# Mutating a minibinder against a Geomicrobium acetyltransferase

The target is a GNAT family acetyltransferase from an unclassified Geomicrobium.

Target sequence: MNESFLHVNTEHLVLRMPQLDDVASVLAIEGHPDTNQFRVKIPVTNEQEAKETLHTWRNNWLESGFGYWAVVESITSEIVGFGGIRQENWQGSPVLNLYYRFSPHVWGRGYAQEMAETALELGKKHVPHVPVVARIQPVNKPSIRLAERLGLCHQPNLDSDHLMVFA

Starting binder: MEKRYRLAGVEVTQSEEGFTLRLPSGKELRIPAEDEEASREAKDLILDFAYKPTEESHRALEELIERLR

Predicted structure:
Amino acid sequence: MNESFLHVNTEHLVLRMPQLDDVASVLAIEGHPDTNQFRVKIPVTNEQEAKETLHTWRNNWLESGFGYWAVVESITSEIVGFGGIRQENWQGSPVLNLYYRFSPHVWGRGYAQEMAETALELGKKHVPHVPVVARIQPVNKPSIRLAERLGLCHQPNLDSDHLMVFA
Amino acid sequence: MEKRYRLAGVEVTQSEEGFTLRLPSGKELRIPAEDEEASREAKDLILDFAYKPTEESHRALEELIERLR
């Protein structure tokens, strides 16, 4: 378990390992129509699917010592998003997959950027030899702009499955 | 393929055949791969202990081992 990732305080956020009690928030956020507007099918539609997602995320923490966070707004103690970096094998090599999904009522507050900058900083410090990737649908302009602000560049030779790859 | 990890002094081995955990006390449990529920419970208790190492979270791990031996 990498203690530097386990519980992180930022300007407006607490970033922590997802807990079993987070299931309702996983369903609410990962299953929200507006956060899935670029997907053909909402992947989390009921409590059991939310539990399976949570289990998958927690297993990443077990295997890698870090993974996606539950993102908590400090002033309200409300879970407002999920995301961060997790190690995956992609195209035969390890990568740190950058992910972010936030409740619509906090959009525009800079939280995705605040979380992602923290994730990239910790990734550089603790996992410096594994490259970061973000895989984003071309129509998702806000996510593309965020990836560019984080310093990631579009890699057209890596694009696949109708996704743009930023690294 | 076999993967090995250590979390808060708990040793973990994961392979196609199953999931093994070993406490610092030497108590050990092997869970077969087909028992997904037991594997999930063990992983959750290990993570809870690693996140918040208390007498209560440690006891939960010991009780799991005794129940599934």

No experiment stands behind the structures or outcomes here; all are computed predictions.

## 1. L7→F, L47→D

On a budget that covers only improvements, does L7→F with L47→D qualify?

Result: It doesn't; predicted binding falls sharply, and no reliable pose emerges. In the starting design, our first baseline, L7 on the binder's first strand touches target M1 and L62. L47, on its first helix, rests against target M17, R58, W61 and L62. Burying a charge in that largely greasy patch is probably costly, though the phenylalanine may contribute.

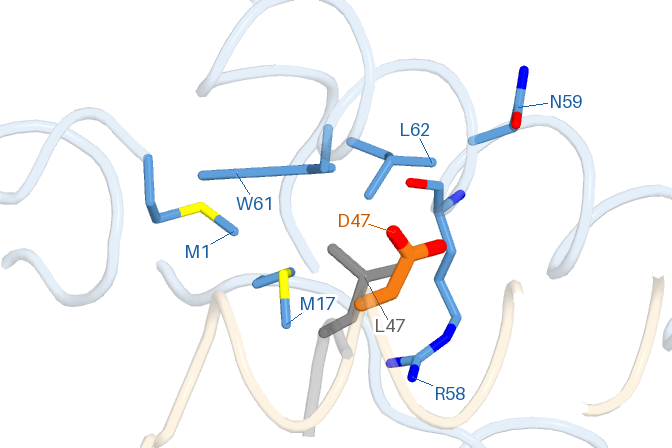
L47→D overlaid on the baseline pose near target M17, R58, W61 and L62, with the old side chain gray, the new one orange and target residues blue. In every panel, a dashed line is a polar contact in that particular model; a bond that most other predictions lack is treated as absent in the text.

## 2. Y5→R, R40→Q, L47→I

Do Y5→R, R40→Q and L47→I make the binder stick better?

Result: Yes, predicted binding improves, and this mutant becomes the baseline. On the first strand, R5 keeps tyrosine's contact with target E63 and adds hydrogen bonds to the backbone of target L62 and E63. On the first helix, Q40 trades a salt bridge to target E52 and a hydrogen bond to H55 for a hydrogen bond to N59. I47 gains target M1 but loses W61. Binder D44 picks up a hydrogen bond to target H55, while binder Y51 loses its bond to target H7. No single mutation can take the credit.

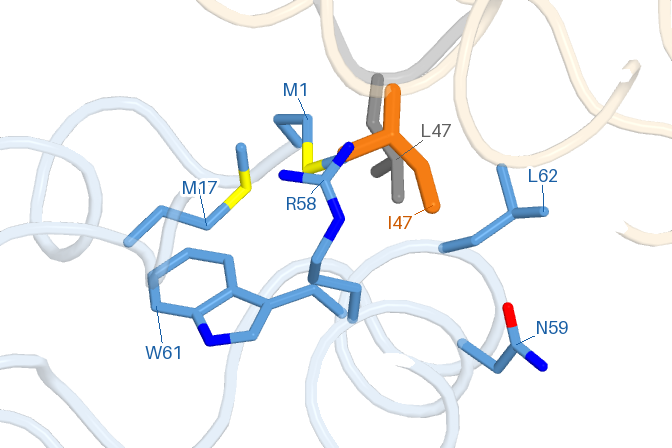
L47→I beside target M1, M17, R58, W61 and L62.

## 3. A38→L, H58→R

Is the binder improved by A38→L and H58→R?

Result: It appears not; predicted binding worsens. These positions, on the binder's first and second helices, make no lasting target contact before or after. Binder D44 loses its backbone hydrogen bond with target R58, so the effect may be indirect.

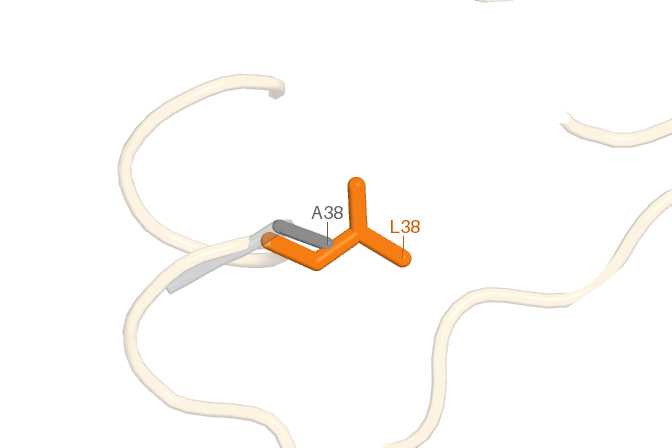
A38→L, with no target residue near enough to draw.

## 4. R5→Y, D44→E, Y51→F

Would R5→Y, D44→E and Y51→F earn a place on a tight budget?

Result: They wouldn't; predicted binding drops steeply, with no dependable pose. Tyrosine at binder position 5 was tolerated at the start, so suspicion falls on the first helix. There D44 touches target L20, hydrogen-bonds to H55 and R58, and forms a salt bridge with R58; a longer glutamate may not fit that arrangement. Binder Y51, lying against target L6, M17 and Q19, also loses its hydroxyl.

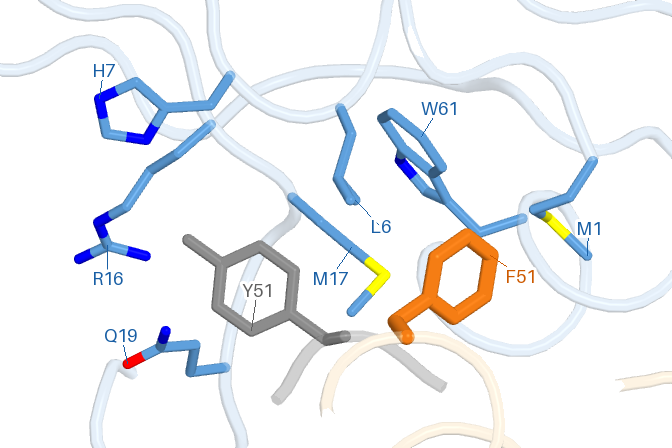
Y51→F near target L6, H7, M17 and Q19.

## 5. Q40→Y, D44→L, I47→W

Next in the panel, do Q40→Y, D44→L and I47→W strengthen binding?

Result: No, they make predicted binding much worse, and the pose becomes uncertain. Leucine cannot reproduce D44's polar bonds with target H55 and R58. Tyrosine and tryptophan may also crowd the spaces beside target N59 and M17, where Q40 and I47 sit.

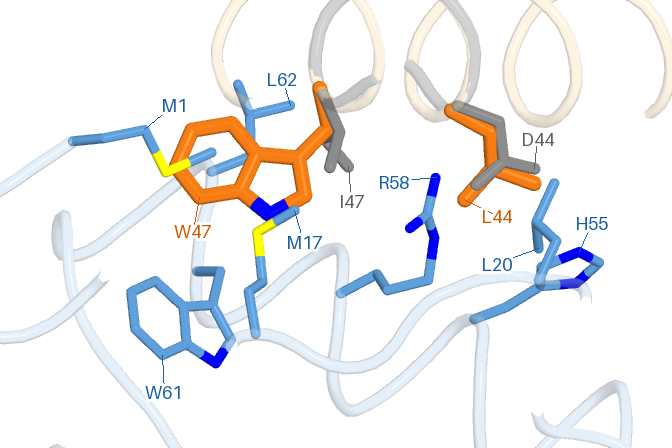
I47→W and D44→L overlaid on the baseline pose near target M17, H55, R58 and L62.

## 6. R5→Q, D44→N, I46→L

Is anything gained from R5→Q, D44→N and I46→L?

Result: It appears not; predicted binding barely changes, and the baseline stays. Binder Q5 still bonds to the backbone of target L62 but lets go of E63. N44 keeps target L20 and H55 while losing its bonds with R58. On the same helix, L46 settles against target L62, which isoleucine only grazed. The charge at binder position 44 thus seems dispensable here, although L46 may be compensating.

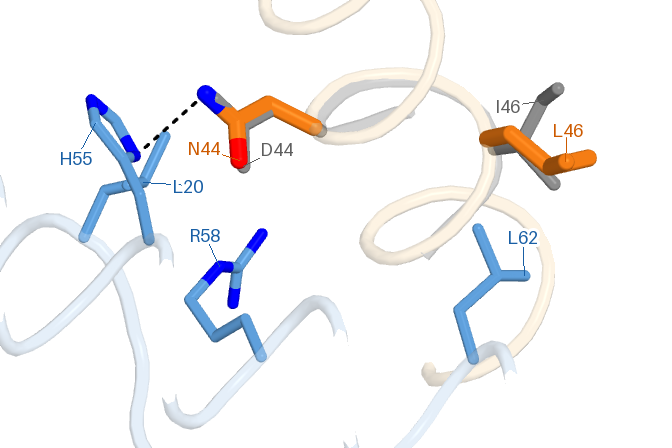
D44→N and I46→L beside target L20, H55, R58 and L62.

## 7. H58→R, E62→I

If only improvements are funded, does H58→R with E62→I qualify?

Result: It doesn't; predicted binding goes far down. Both positions lie on the binder's second helix and make no persistent target contact in either form. Binder R5 stops packing against target E63, but the contacts do not explain so large a loss.

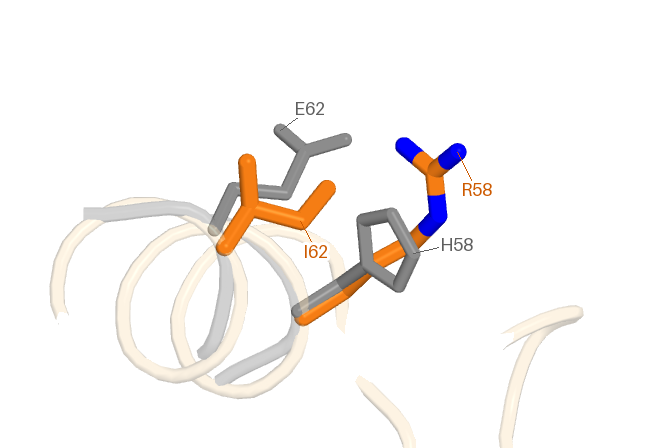
H58→R and E62→I, with no target residue within drawing range.

## 8. R5→K, K43→E

Do R5→K and K43→E help the binder hold on?

Result: No, predicted binding is much worse, and the binder docks differently. Binder K5 leaves target L62 and E63 for N36, R39 and V40. On the first helix, K43 lay against target L62, whereas E43 forms a salt bridge with target R39. The charge reversal may disfavor the original site, and the new contacts do not make up for it.

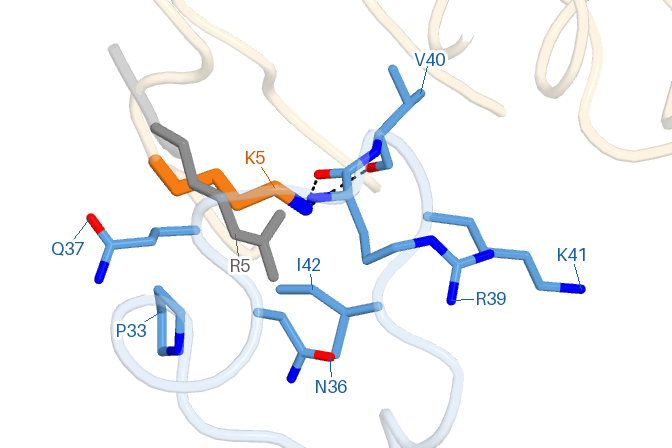
R5→K near target N36, R39 and V40, with the baseline binder overlaid on the mutant's pose.

## 9. R5→E, D48→I

Is this binder improved by R5→E and D48→I?

Result: It appears not; predicted binding worsens greatly, with no trustworthy pose. Glutamate at binder position 5 cannot donate arginine's hydrogen bonds and may repel target E63. Isoleucine removes the salt bridge from D48, on the binder's first helix, to target R58. Either could be responsible.

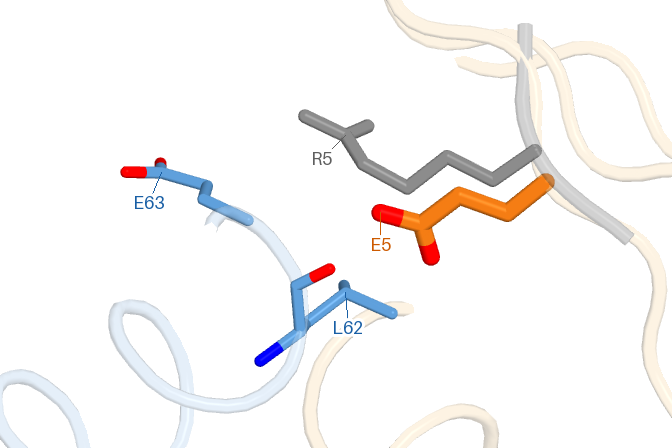
R5→E overlaid on the baseline pose beside target L62 and E63.

## 10. K43→E, I47→V

Is K43→E with I47→V worth paying for?

Result: It isn't; predicted binding falls heavily, and the pose changes. Binder E43 again pairs with target R39, while V47 leaves the patch around target M17 and L62 for V139. Mutant 8 shares K43→E and a similar move, which points to the glutamate, though the smaller valine may also loosen the original fit.

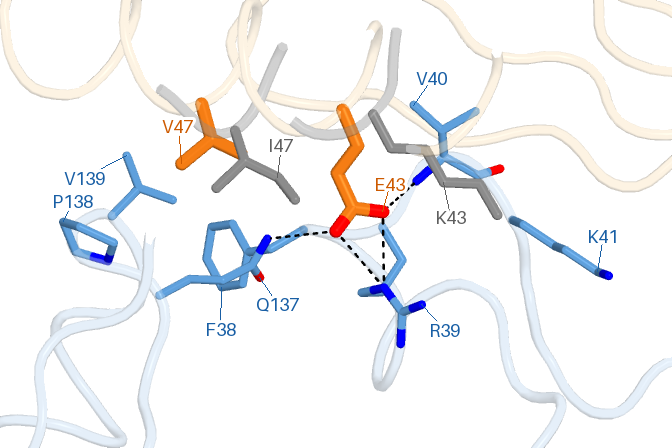
I47→V and K43→E near target R39, V40, Q137 and V139, with the baseline binder overlaid on the mutant's pose.

## 11. I47→L, H58→R

Do I47→L and H58→R make the binder stick better?

Result: Yes, they improve predicted binding, and both enter the baseline. Restored L47 regains target W61 and gives up M1, which binder L7 now touches. Binder Y51 recovers its hydrogen bond to target H7 and also meets R16. The binder's new R58 makes no lasting contact and appeared in two weaker mutants, so leucine's shape is the likelier cause, though it is not tested alone.

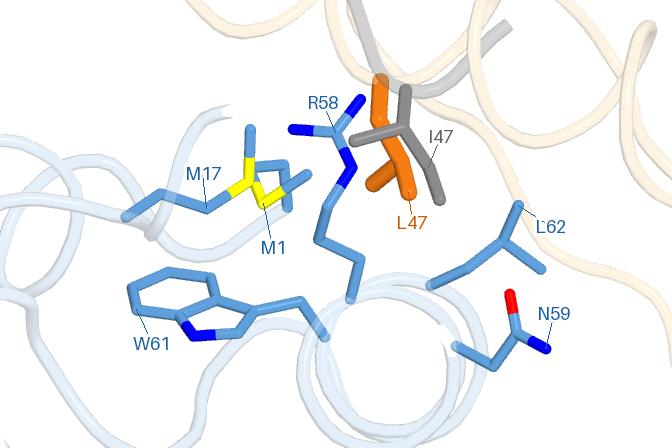
I47→L beside target M1, M17, R58, W61 and L62.

## 12. D44→F, Y51→V, E62→I

Does the binder benefit from D44→F, Y51→V and E62→I?

Result: It appears not; predicted binding is far weaker, and no pose is convincing. Phenylalanine cannot make D44's polar bonds with target H55 and R58. Valine is probably too short to cover target L6, R16, M17 and Q19 as Y51 does, and its side chain cannot hydrogen-bond to H7.

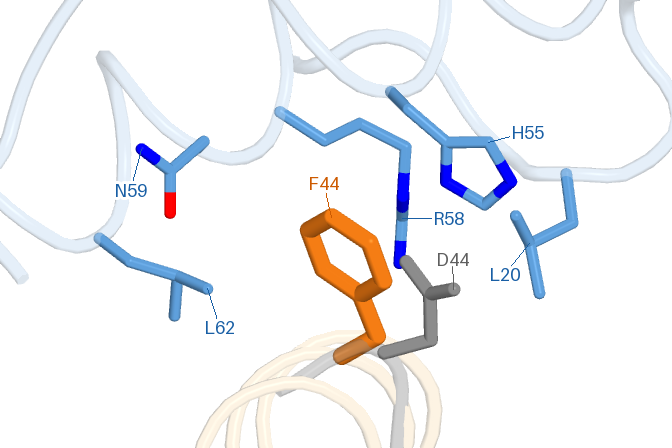
D44→F near target L20, H55, R58, N59 and L62.

## 13. D44→F, E62→I

Do D44→F and E62→I alone make the cut?

Result: They don't; predicted binding plunges, again without a reliable pose. Keeping binder Y51 is no rescue. A bulky ring beside target H55 and R58 is a plausible cause, but E62→I, away from the interface, also accompanied the large loss in mutant 7.

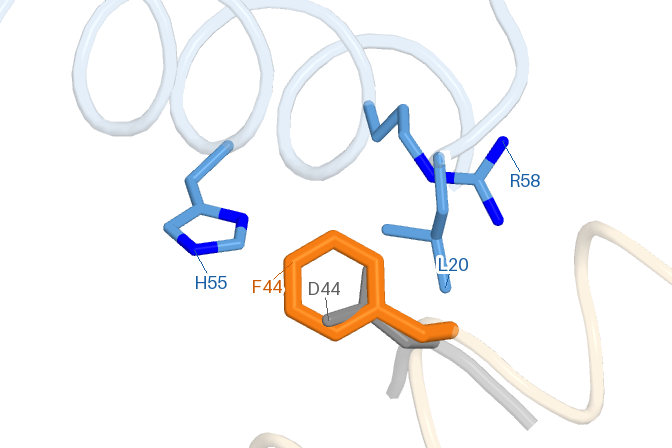
D44→F beside target L20, H55 and R58.

## 14. R6→V, K43→E

Would R6→V and K43→E tighten the binder's grip?

Result: No, predicted binding is much worse, and the pose is unresolved. R6, on the binder's first strand, hydrogen-bonds to target M1 backbone to backbone, which valine could in principle also do. Suspicion therefore returns to K43→E, which replaces the lysine lying against target L62.

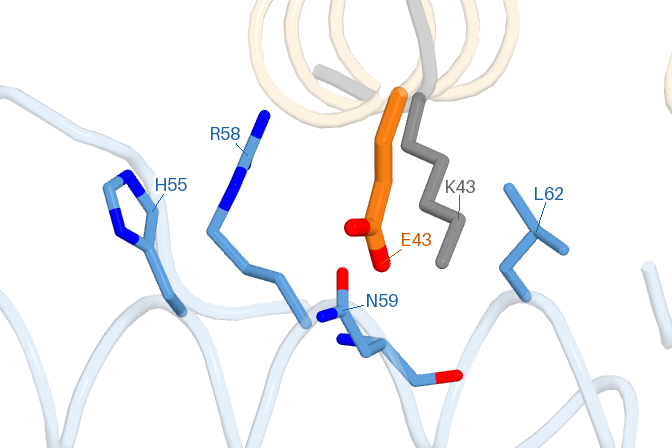
K43→E overlaid on the baseline pose near target H55, R58, N59 and L62.

## 15. D44→F, R59→H, E62→I

Is the binder improved by D44→F, R59→H and E62→I?

Result: It appears not; predicted binding worsens sharply, with no credible pose. Binder R59, on the second helix, has no regular target contact. Changing it does not rescue the pair from mutant 13, which still removes D44's polar bonds with target H55 and R58.

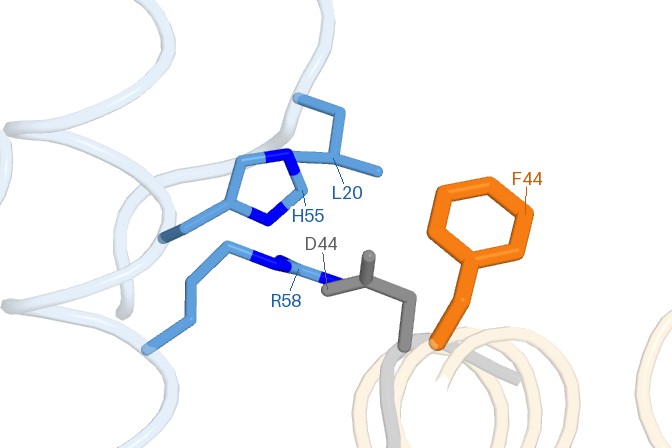
D44→F with target L20, H55 and R58.

## 16. Q40→H, A50→W, Y51→N

Do Q40→H, A50→W and Y51→N justify the expense?

Result: They don't; predicted binding drops a long way, and no pose can be trusted. On the binder's first helix, A50 only brushes target M1 and L6, but tryptophan may be too large there. Asparagine gives up Y51's broad aromatic surface, and histidine may not preserve Q40's hydrogen bond to target N59. These effects cannot be separated.

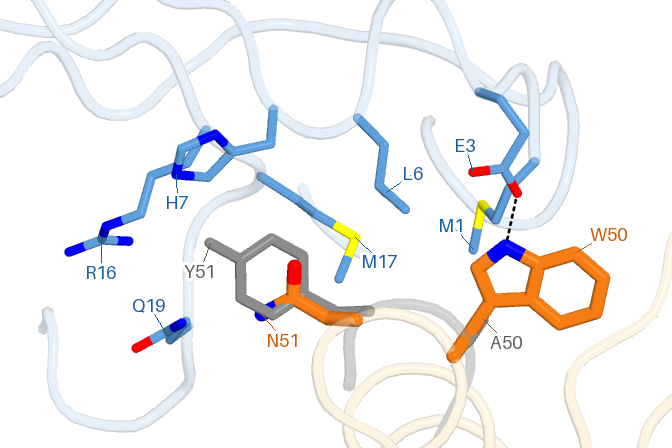
Y51→N and A50→W near target M1, L6, H7, R16, M17 and Q19.

## 17. R5→H, V12→I, D44→L

Do R5→H, V12→I and D44→L make the binder stick better?

Result: No, they make predicted binding far worse. Binder H5 still bonds to the target backbone, at L62 and E63, and I12 on the second strand skims target L62 as valine did. L44, however, makes no sustained contact, and binder Q40 loses target H55 and N59. Binder L7 trades target M1 for W61 and G65. Losing the polar anchor around binder position 44 seems the likeliest cause.

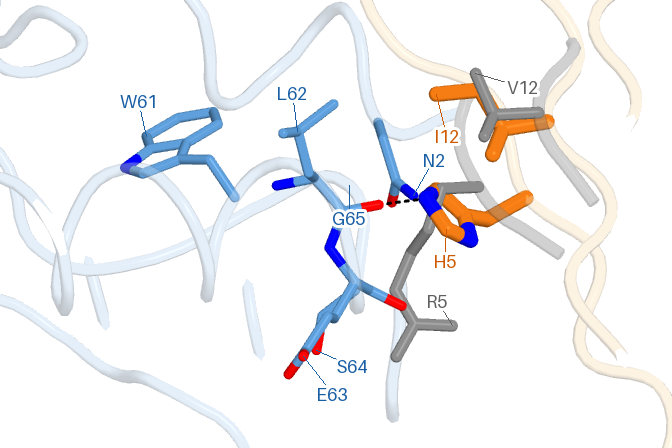
R5→H and V12→I near target W61, L62, E63 and S64, with the baseline binder overlaid on the mutant's pose.

## What does this target want from a binder?

The best design is mutant 11, which differs from the start by Y5→R, R40→Q and H58→R. It is predicted to bind far better than the starting design, with a confidently modelled interface.

Final binder: MEKRRRLAGVEVTQSEEGFTLRLPSGKELRIPAEDEEASQEAKDLILDFAYKPTEESRRALEELIERLR

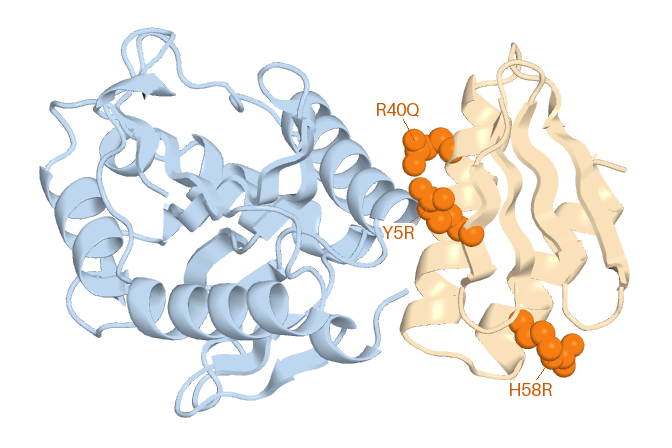
The final complex, with the target pale blue, the binder pale orange and the side chains that differ from the start as orange spheres.

The predictions favor a first helix with leucine at binder position 47, against target M17, R58, W61 and L62, and tyrosine at 51, covering target L6, R16, M17 and Q19 and bonding to H7. Beside these, they favor a short polar side chain at 44, aspartate or possibly asparagine, facing target H55. Binder D48 pairs with target R58, Q40 bonds to target N59, and K43 lies against target L62.

On the binder's first strand, they favor a hydrogen-bond donor such as arginine at position 5, reaching the backbone of target E63. Leucine at 7 covers target M1 and L62, while the backbone of binder R6 pairs with target M1.

They disfavor hydrophobic residues or glutamate at binder position 44, acids at 5, 43 or 47, large aromatics at 47 or 50, and replacing Y51. Every mutant with binder E62→I also fares badly, despite that position's lack of target contact. All these mutations come in combinations, so each preference is an inference, best supported where the pattern recurs, as at binder positions 43 and 44.